The target was a bacterial cold shock protein.

Target sequence: MAVFLHSGCRTSGQNLREERKREAMPEGKVKWFNEQKGFGFIEKDEGGDVFVHYSAIQSSGFKTLYEGQRVSFEVQTGQKGPAAVNVKPI

Starting minibinder sequence: SPYAEFIELLEKLAEIVRDRREKGELTEAWAEMIKDILEELIKEGKEDFGEDDEFFDKIYEEILRLLEAEAQ

Folding the sequences together gives this model.
């Protein structure tokens, strides 16, 4: 980071932001995804599995995921509990 | 076959639950998510393959058992 990086508490704040950013923008690996039913599970880097529905996949092409695929996502708690949203391949 | 693929899907869900239970990381919130997914899958399976399929009832009860034992 060039600006030394742009704030007075940057090192400490950036470490907190990096950890909160990972919590706010979790990353993980697709554990499995069933194309016919349109859902699957992502293994979060921080631990634990999160449900993903195909409609949450942010892809310009076919909305599917592959086992082992790295993704970024957000966790949103809905009527059916926590689920991944804004799932993007990375 | 569509039935065999559906059974395999239910088995994959059960494995997710077993793995989480073995790690000692099965929380009540996570268990509720799994229960909701399971109930919807079983509803779809009964609509697609028949209300009287005893395997659906058996795997439903097995997964609930795994979830309840951890919740207690």
């Amino acid at each position: 980071m060039a600006v030394f990086l742009h704030s007075g508490c940057r090192t400490s704040g950036q470490n907190l932001r990096e950890e909160r950013k990972r919590e706010a923008m979790p990353e993980g690996k697709v554990k499995w995804f069933n194309e016919q039913k349109g859902f699957g599970f992502i293994e979060k880097d921080e631990g634990g599995d999160v449900f993903v529905h195909y409609s949450a996949i942010q892809s310009s092409g076919f909305k599917t995921l592959y086992e082992g695929q790295r993704v970024s996502f957000e966790v949103q708690t809905g009527q059916k509990g926590p689920a991944a949203v804004n799932v993007k391949p990375i | 076959s569509p039935y065999a693929e559906f059974i395999e899907l239910l088995e994959k869900l059960a494995e997710i639950v077993r793995d989480r239970r073995e790690k000692g990381e099965l929380t009540e919130a996570w268990a509720e998510m799994i229960k909701d997914i399971l109930e919807e899958l079983i509803k779809e399976g009964k609509e697609d393959f028949g209300e009287d399929d005893e395997f659906f009832d058996k795997i439903y009860e097995e997964i609930l058992r795994l979830l309840e034992a951890e919740a207690q």

Every structure and outcome described here was predicted by computation, and none was measured.

The first candidate carried Met33→Leu + Ile34→Asn + Glu70→Ala. In the binder's second helix, Met33 lay against the target's Phe51 and Pro82, and Ile34 against its Phe41, while Glu70 sat in a loop with no lasting contact. The predicted verdict was a severely impaired binder. The variant could not be placed reliably on the target, so there were no new contacts to read. A polar amide is a poor substitute for a hydrocarbon beside an aromatic ring, which made Asn34 a suspect, but the replacements could not be judged separately. The starting design remained the parent, the best design so far and the basis for the next candidate.

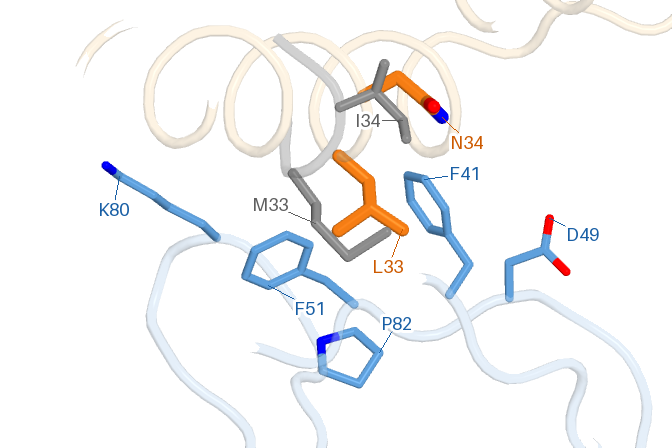
Met33→Leu and Ile34→Asn near the target's Phe41, Phe51 and Pro82, with old side chains in gray, new ones in orange and target residues in blue. Here and below, any dashes link polar atoms that lie close in one sampled model; the text follows the consensus of the predictions, so the two can differ.

Next came Met33→Asn + Ile37→Leu + Glu44→Asp, all in the second helix. Met33 covered the target's Phe51 and Pro82, Ile37 rested on its Phe39, Phe41 and Phe51, and Glu44 formed a salt bridge with its Lys37. Introducing these replacements was predicted to lower binding, and the parent was kept. No dependable bound structure emerged. Added polarity at position 33 or altered branching at 37 may have spoiled the fit against the aromatic rings.

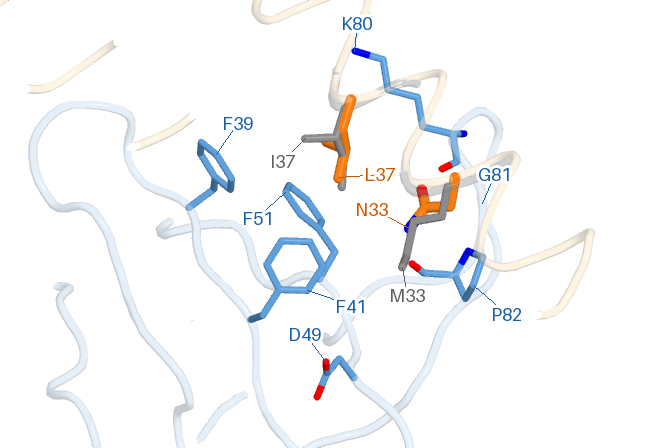
Met33→Asn and Ile37→Leu, overlaid on the parent's pose, near the target's Phe39, Phe41 and Phe51.

Asp36→Glu + Glu40→Asp + Leu41→Glu altered the same helix. Asp36 only grazed the target's Gln79 and Lys80, Glu40 had no regular partner, and Leu41 leaned on the target's Phe39. As a result of the replacements, predicted affinity was neither gained nor lost, and the parent stayed. Glu36 now formed a salt bridge with the target's Lys80, while Asp40 remained unengaged. Glu41 still touched Phe39 and also paired with the target's Lys37, but the binder's Asp48 lost its own bridge to that lysine. A new salt bridge may bring little when it merely takes over an existing partner.

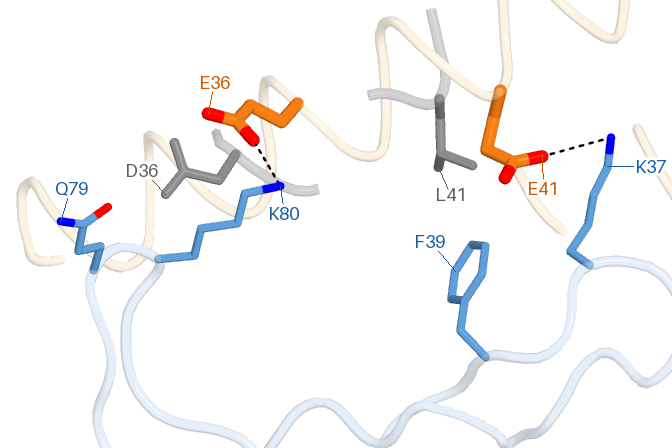
Leu41→Glu and Asp36→Glu with the target's Lys37, Phe39, Gln79 and Lys80.

In the first helix, Phe6→Tyr + Leu9→Val + Leu13→Ile were tried together. Phe6 touched the target's Lys37, Leu9 nestled among its Trp32, Asn34, Lys37 and Phe39, and Leu13 met its Phe41. Relative to the parent, this candidate was a poorer binder in the prediction and was set aside. Its position on the target was uncertain. Valine and isoleucine branch close to the backbone and favor helices less than leucine does, and valine is also shorter, so either reach or helix stability could have suffered.

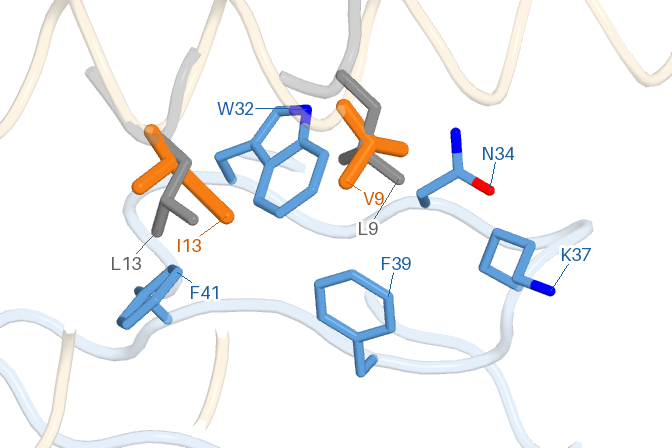
Leu9→Val and Leu13→Ile near the target's Trp32, Phe39 and Phe41.

Leu41→Gly, on its own, removed the binder side chain that rested on the target's Phe39. It rendered the binder far less potent in the prediction and was discarded. No credible complex was obtained. Glycine offers nothing to cover the ring and tends to loosen a helix, and both effects probably mattered.

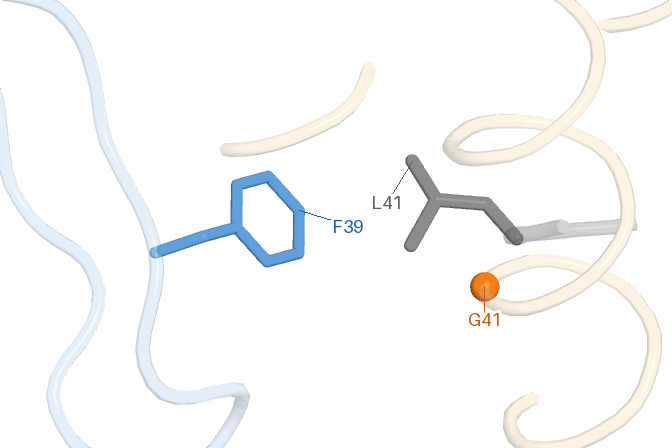
Leu41→Gly beside the target's Phe39.

Leu41→Tyr put a large aromatic group in place of the same leucine, next to the target's Phe39. The computed verdict was an impaired binder, so the parent was retained. Again the binding arrangement was unresolved. Since flexible glutamate had been accommodated here as part of a combination, the bulk and rigidity of the ring seemed a likelier problem than its polar hydroxyl.

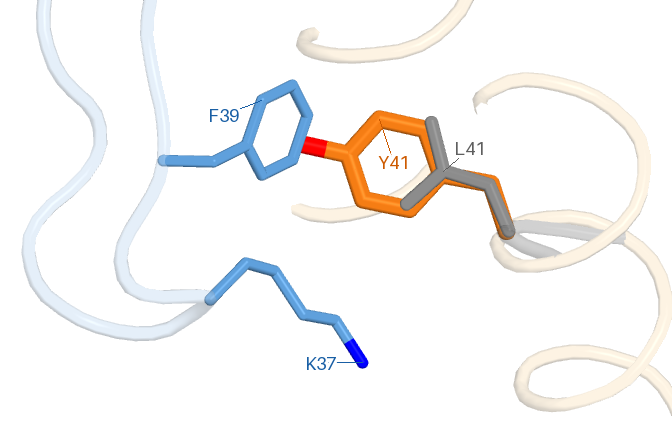
Leu41→Tyr, superimposed on the parent's pose, with the target's Lys37 and Phe39.

Ile34→Asn + Lys58→Arg paired a residue that contacted the target's Phe41 with one in the third helix that made no consistent contact. Introducing them was expected to lower binding sharply, and neither was kept. The variant had no trustworthy placement. Asn34 was now common to two large losses, and Lys58→Arg was a mild change away from the interface, so losing hydrophobic cover on Phe41 was the more plausible cause.

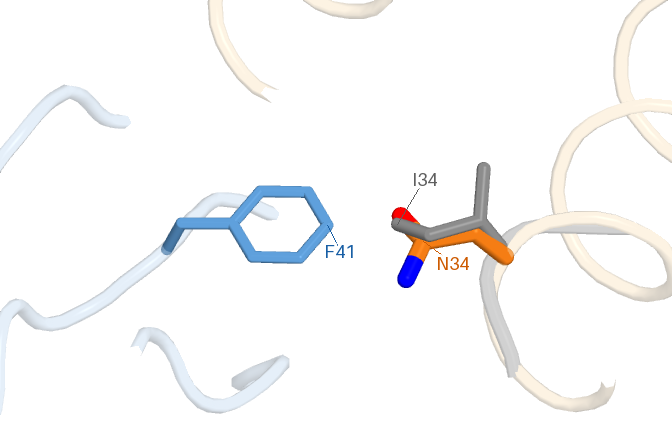
Ile34→Asn, laid over the parent's pose, beside the target's Phe41.

Glu5→Phe + Phe6→Ile + Ile16→Leu returned to the first helix. Glu5 hydrogen-bonded to the target's Gln36, Phe6 lay along its Lys37, and Ile16 touched its Lys31, Trp32 and Phe41. With these replacements, predicted affinity was lost, and the parent stood. No reliable complex was available to show why. Phenylalanine could not have kept the hydrogen bond of Glu5, but any of the changes might have contributed.

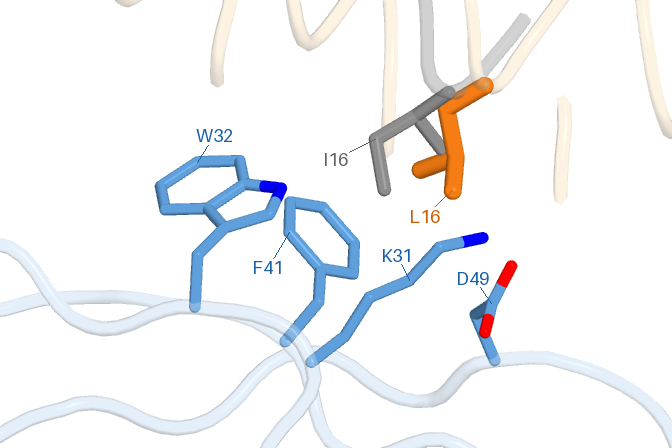
Ile16→Leu near the target's Lys31, Trp32, Phe41 and Asp49.

Leu41→Phe exchanged the binder's leucine over the target's Phe39 for a ring without a hydroxyl. Relative to the parent, it made a poorer predicted binder and was dropped. Its docking was again uncertain. Together with the tyrosine and glycine results, this suggested that position 41 needed a medium-sized, flexible side chain. An aromatic residue on the target does not necessarily call for an aromatic partner.

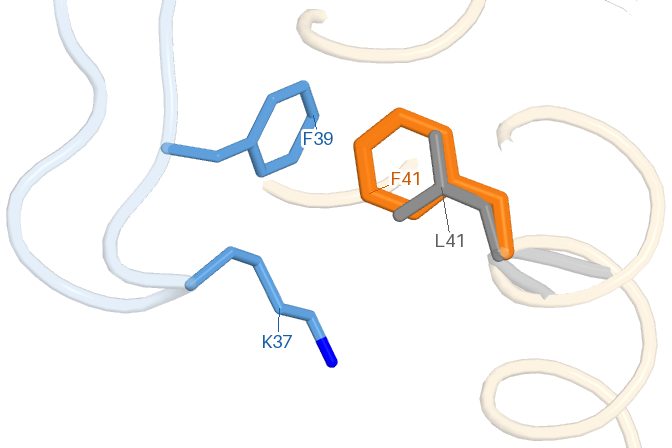
Leu41→Phe, overlaid on the parent's pose, with the target's Lys37 and Phe39.

Another candidate combined Glu5→Asn + Met33→Val + Glu40→Tyr. In the parent, Glu5 bonded to the target's Gln36, Met33 reached its Phe51 and Pro82, and Glu40 had no stable contact. The combination rendered the binder less potent by prediction and was not carried forward. No convincing bound structure resulted. The shorter side chains at positions 5 and 33 may have fallen short of their partners.

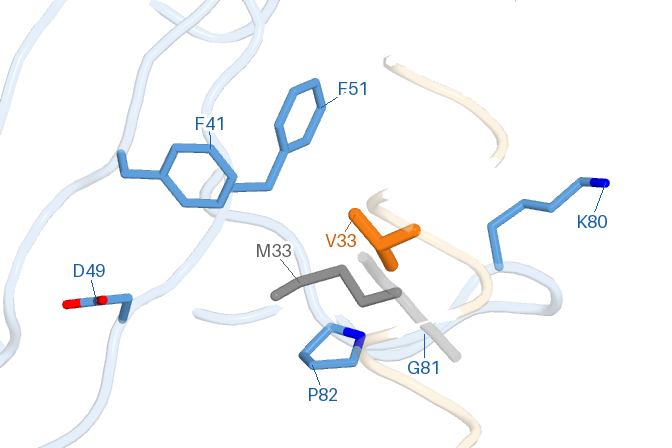
Met33→Val near the target's Phe41, Phe51 and Pro82.

Ile16→Leu was then tried alone, at the first-helix position touching the target's Lys31, Trp32 and Phe41. The predicted verdict was an improved binder, and it became the parent. Leu16 kept Lys31 and Phe41 but touched Asp49 instead of Trp32. Elsewhere, the binder's Leu41 gained contact with the target's Lys37, and Met33 left the target's Pro82. Moving the branch point outward probably suited both the helix and the surface beneath it. The earlier loss with Leu16 thus seemed to belong to its companions at positions 5 and 6: a useful replacement can be hidden in a combination.

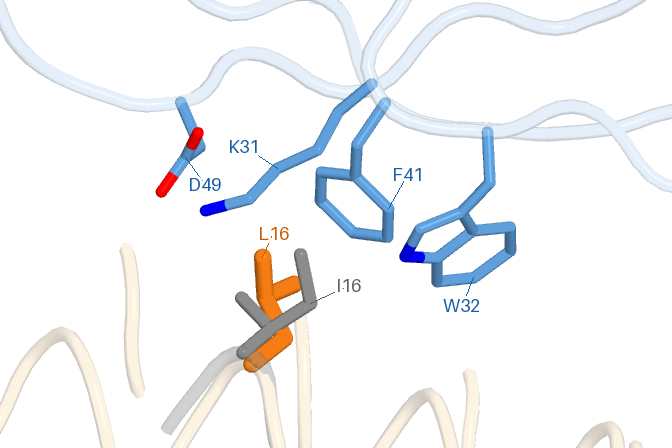
Ile16→Leu with the target's Lys31, Trp32, Phe41 and Asp49.

Arg20→Asn + Glu44→Asp shortened a charged residue in each of the first two helices. Arg20 lay against the target's Gly48 and Asp49, forming a salt bridge with the latter, and Glu44 paired with the target's Lys37. Introducing the two was predicted to raise binding greatly, and this candidate became the parent. Asn20 hydrogen-bonded to both the backbone and the side chain of Asp49, while Asp44 preserved the bridge to Lys37. The binder's Glu25 also settled against the target's Gly48, Met33 reached the target's Phe41, and Asp19 no longer sat near the like charge of Asp49. A short amide may have fitted more closely than a long, mobile arginine, although the two replacements shared the credit.

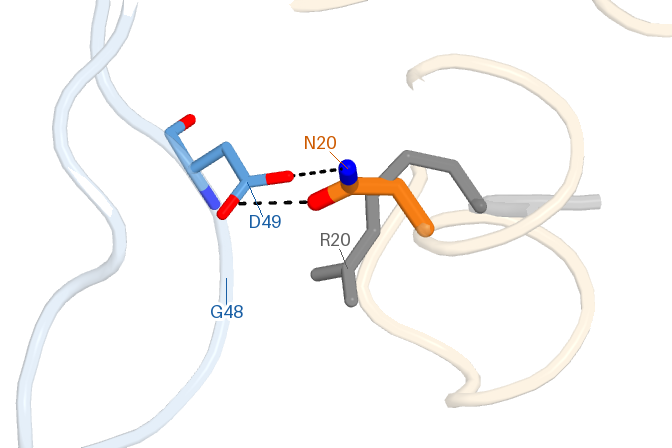
Arg20→Asn with the target's Gly48 and Asp49.

On this parent came Ile34→Asn + Lys58→Arg + Arg65→Ala. Ile34 still rested on the target's Phe41, whereas the two third-helix residues had no persistent contacts. As a result of the replacements, computed affinity was lost, and they were rejected. This time the complex could be read. Asn34 still touched Phe41, but Met33 shifted from that ring toward the target's Lys80 and Gly81, and Leu16 traded the target's Lys31 for Trp32. Every candidate containing Asn34 had fared worse, which suggested, without isolating the cause, that Phe41 needed a nonpolar neighbor here and that mere contact was not enough.

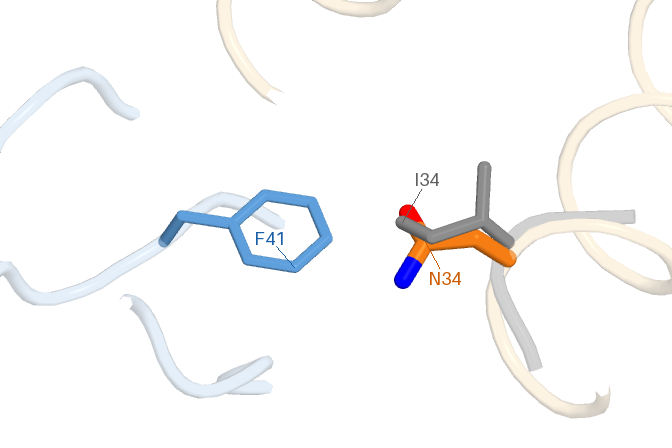
Ile34→Asn against the target's Phe41.

Leu16→Thr + Ile37→Val + Lys43→Ala made three binder side chains smaller. Leu16 contacted the target's Lys31, Phe41 and Asp49, Ile37 now lay on its Phe39 and Phe51, and Lys43 had no steady partner. Relative to the parent, the result was an equivalent predicted binder and was not adopted. Thr16 kept those neighbors and added a hydrogen bond to the target's Trp32, Val37 kept both rings, and Ala43 stayed clear of the target. The binder's Leu13 and Trp30 gained contact with Phe41. These additions may have offset the lost hydrophobic bulk.

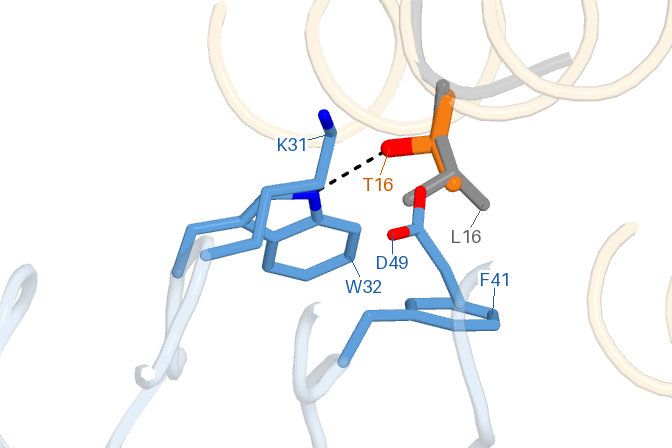
Leu16→Thr with the target's Lys31, Trp32, Phe41 and Asp49.

Glu25→Tyr changed a binder loop residue lying against the target's Gly47 and Gly48. It rendered the binder neither more nor less potent in the prediction, so the parent was unchanged. Tyr25 covered the same glycines, while Leu13 gained the target's Phe41 and Leu16 moved from the target's Lys31 to Trp32. Glycines expose backbone that either side chain could apparently lie against.

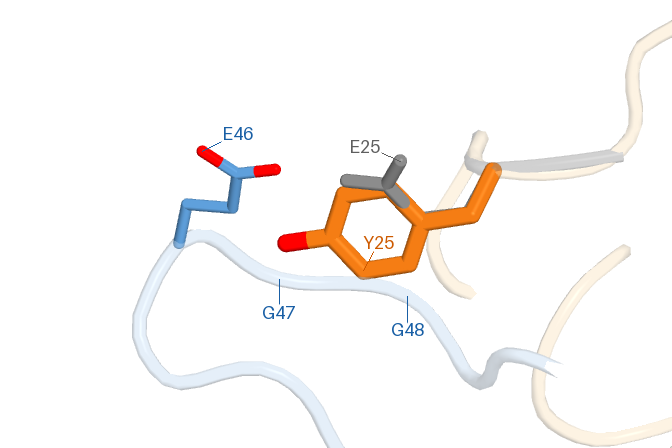
Glu25→Tyr near the target's Glu46, Gly47 and Gly48.

Lys12→Arg + Leu16→Arg + Asp19→Asn made the first helix more positive. Lys12 lay on the target's Trp32, Leu16 touched its Lys31, Phe41 and Asp49, and Asp19 formed a salt bridge with Lys31. The modelled verdict was an impaired binder, and the parent was kept. Arg12 stayed on Trp32. Arg16 paired with Asp49 but sat close to the positive Lys31, whose bridge to position 19 was gone, and the binder's Asn20 lost a hydrogen bond to Asp49. The binder's Lys23 did gain a bridge to the target's Glu43. The new pairings probably failed to repay the repulsion and the bonds given up.

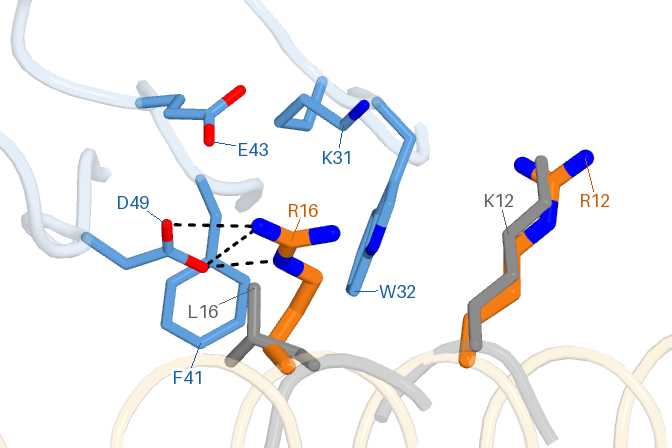
Leu16→Arg and Lys12→Arg with the target's Lys31, Trp32, Phe41 and Asp49.

Met33→Leu was tested singly, where the binder's methionine spanned the target's Phe41 and Phe51. Introducing it was predicted to leave binding intact, and the parent stayed. Leu33 held Phe51 and exchanged Phe41 for the target's Lys80 and Gly81. Leu13 also reached the target's Trp32, and Lys23 paired with its Glu43. A similarly sized hydrophobic residue seemed to serve equally well, making Leu33 an unlikely cause of the first candidate's large loss.

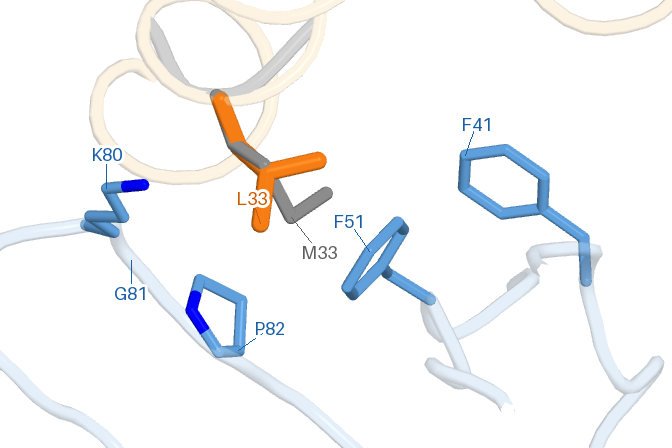
Met33→Leu with the target's Phe41, Phe51, Lys80 and Gly81.

Asp19→Glu + Glu25→Tyr + Met33→Leu involved the binder's salt bridge to the target's Lys31, its loop contact with Gly47 and Gly48, and its cover over Phe41 and Phe51. As a result of these replacements, predicted affinity was gained, and all three passed into the new parent. Glu19 kept the bridge, despite lying near the target's negative Asp49. Tyr25 stayed on the glycines, and Leu33 retained only Phe51. Leu13 gained Phe41, and Leu16 exchanged Lys31 for the target's Trp32. Because Tyr25 and Leu33 had each been neutral alone, the gain could have come from the longer reach of Glu19 or from the combination. The contacts did not settle which.

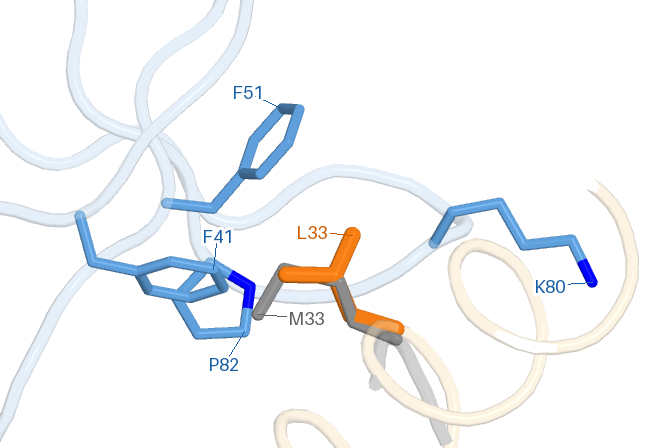
Met33→Leu near the target's Phe41, Phe51, Lys80 and Pro82.

Ile37→Val trimmed a methyl group from the binder residue lying on the target's Phe39 and Phe51. Relative to the parent, it made an equivalent binder by prediction and was not retained. Val37 touched both rings, and Leu33 picked up the target's Lys80. As in the earlier combination containing valine, the extra methyl appeared dispensable.

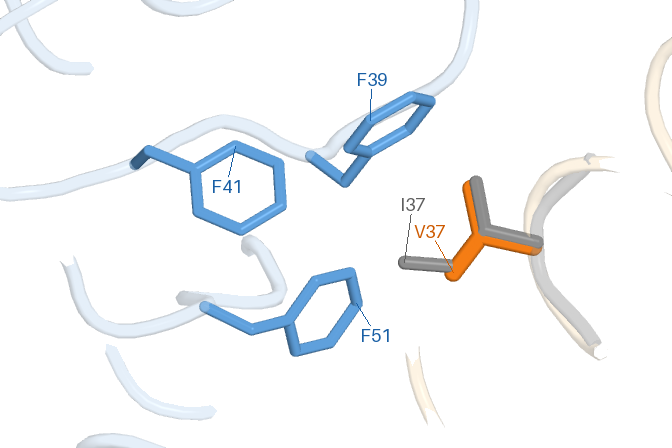
Ile37→Val with the target's Phe39, Phe41 and Phe51.

The best design overall therefore carried Ile16→Leu + Asp19→Glu + Arg20→Asn + Glu25→Tyr + Met33→Leu + Glu44→Asp. It was predicted to bind far better than the starting design, with a confidently modelled interface.

Final sequence: SPYAEFIELLEKLAELVRENREKGYLTEAWAELIKDILEELIKDGKEDFGEDDEFFDKIYEEILRLLEAEAQ

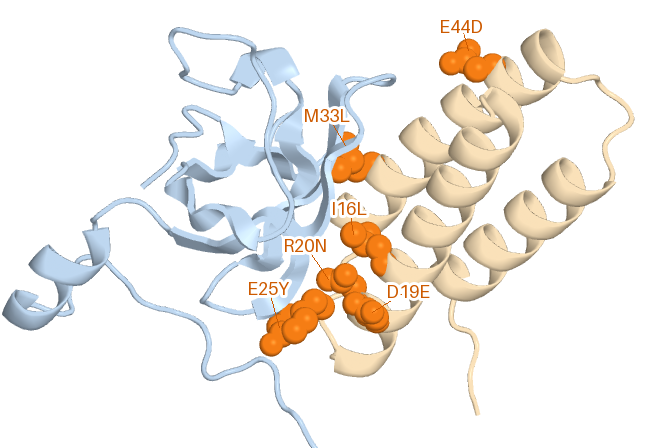
The whole final complex, with the target in pale blue, the binder in pale orange and side chains that differ from the start as orange spheres.

Taken together, the predictions favored aliphatic side chains over the target's aromatic patch of Trp32, Phe39, Phe41 and Phe51. The binder supplied leucines at positions 9, 13, 16, 33 and 41 and isoleucines at 34 and 37. Leucine was preferred to isoleucine at 16, while methionine served at 33 and valine at 37. Phe6 against the target's Lys37, Lys12 against its Trp32 and Tyr25 against its glycine pair extended this surface.

Around the patch, the predictions favored acidic binder residues at 19 and 44, facing the target's Lys31 and Lys37, and a short amide at 20 that joined the binder's Trp30 in hydrogen-bonding to the target's Asp49. They argued against glycine or an aromatic ring at binder position 41 and, on evidence from combinations only, against asparagine at 34 and added positive charge near the target's Lys31.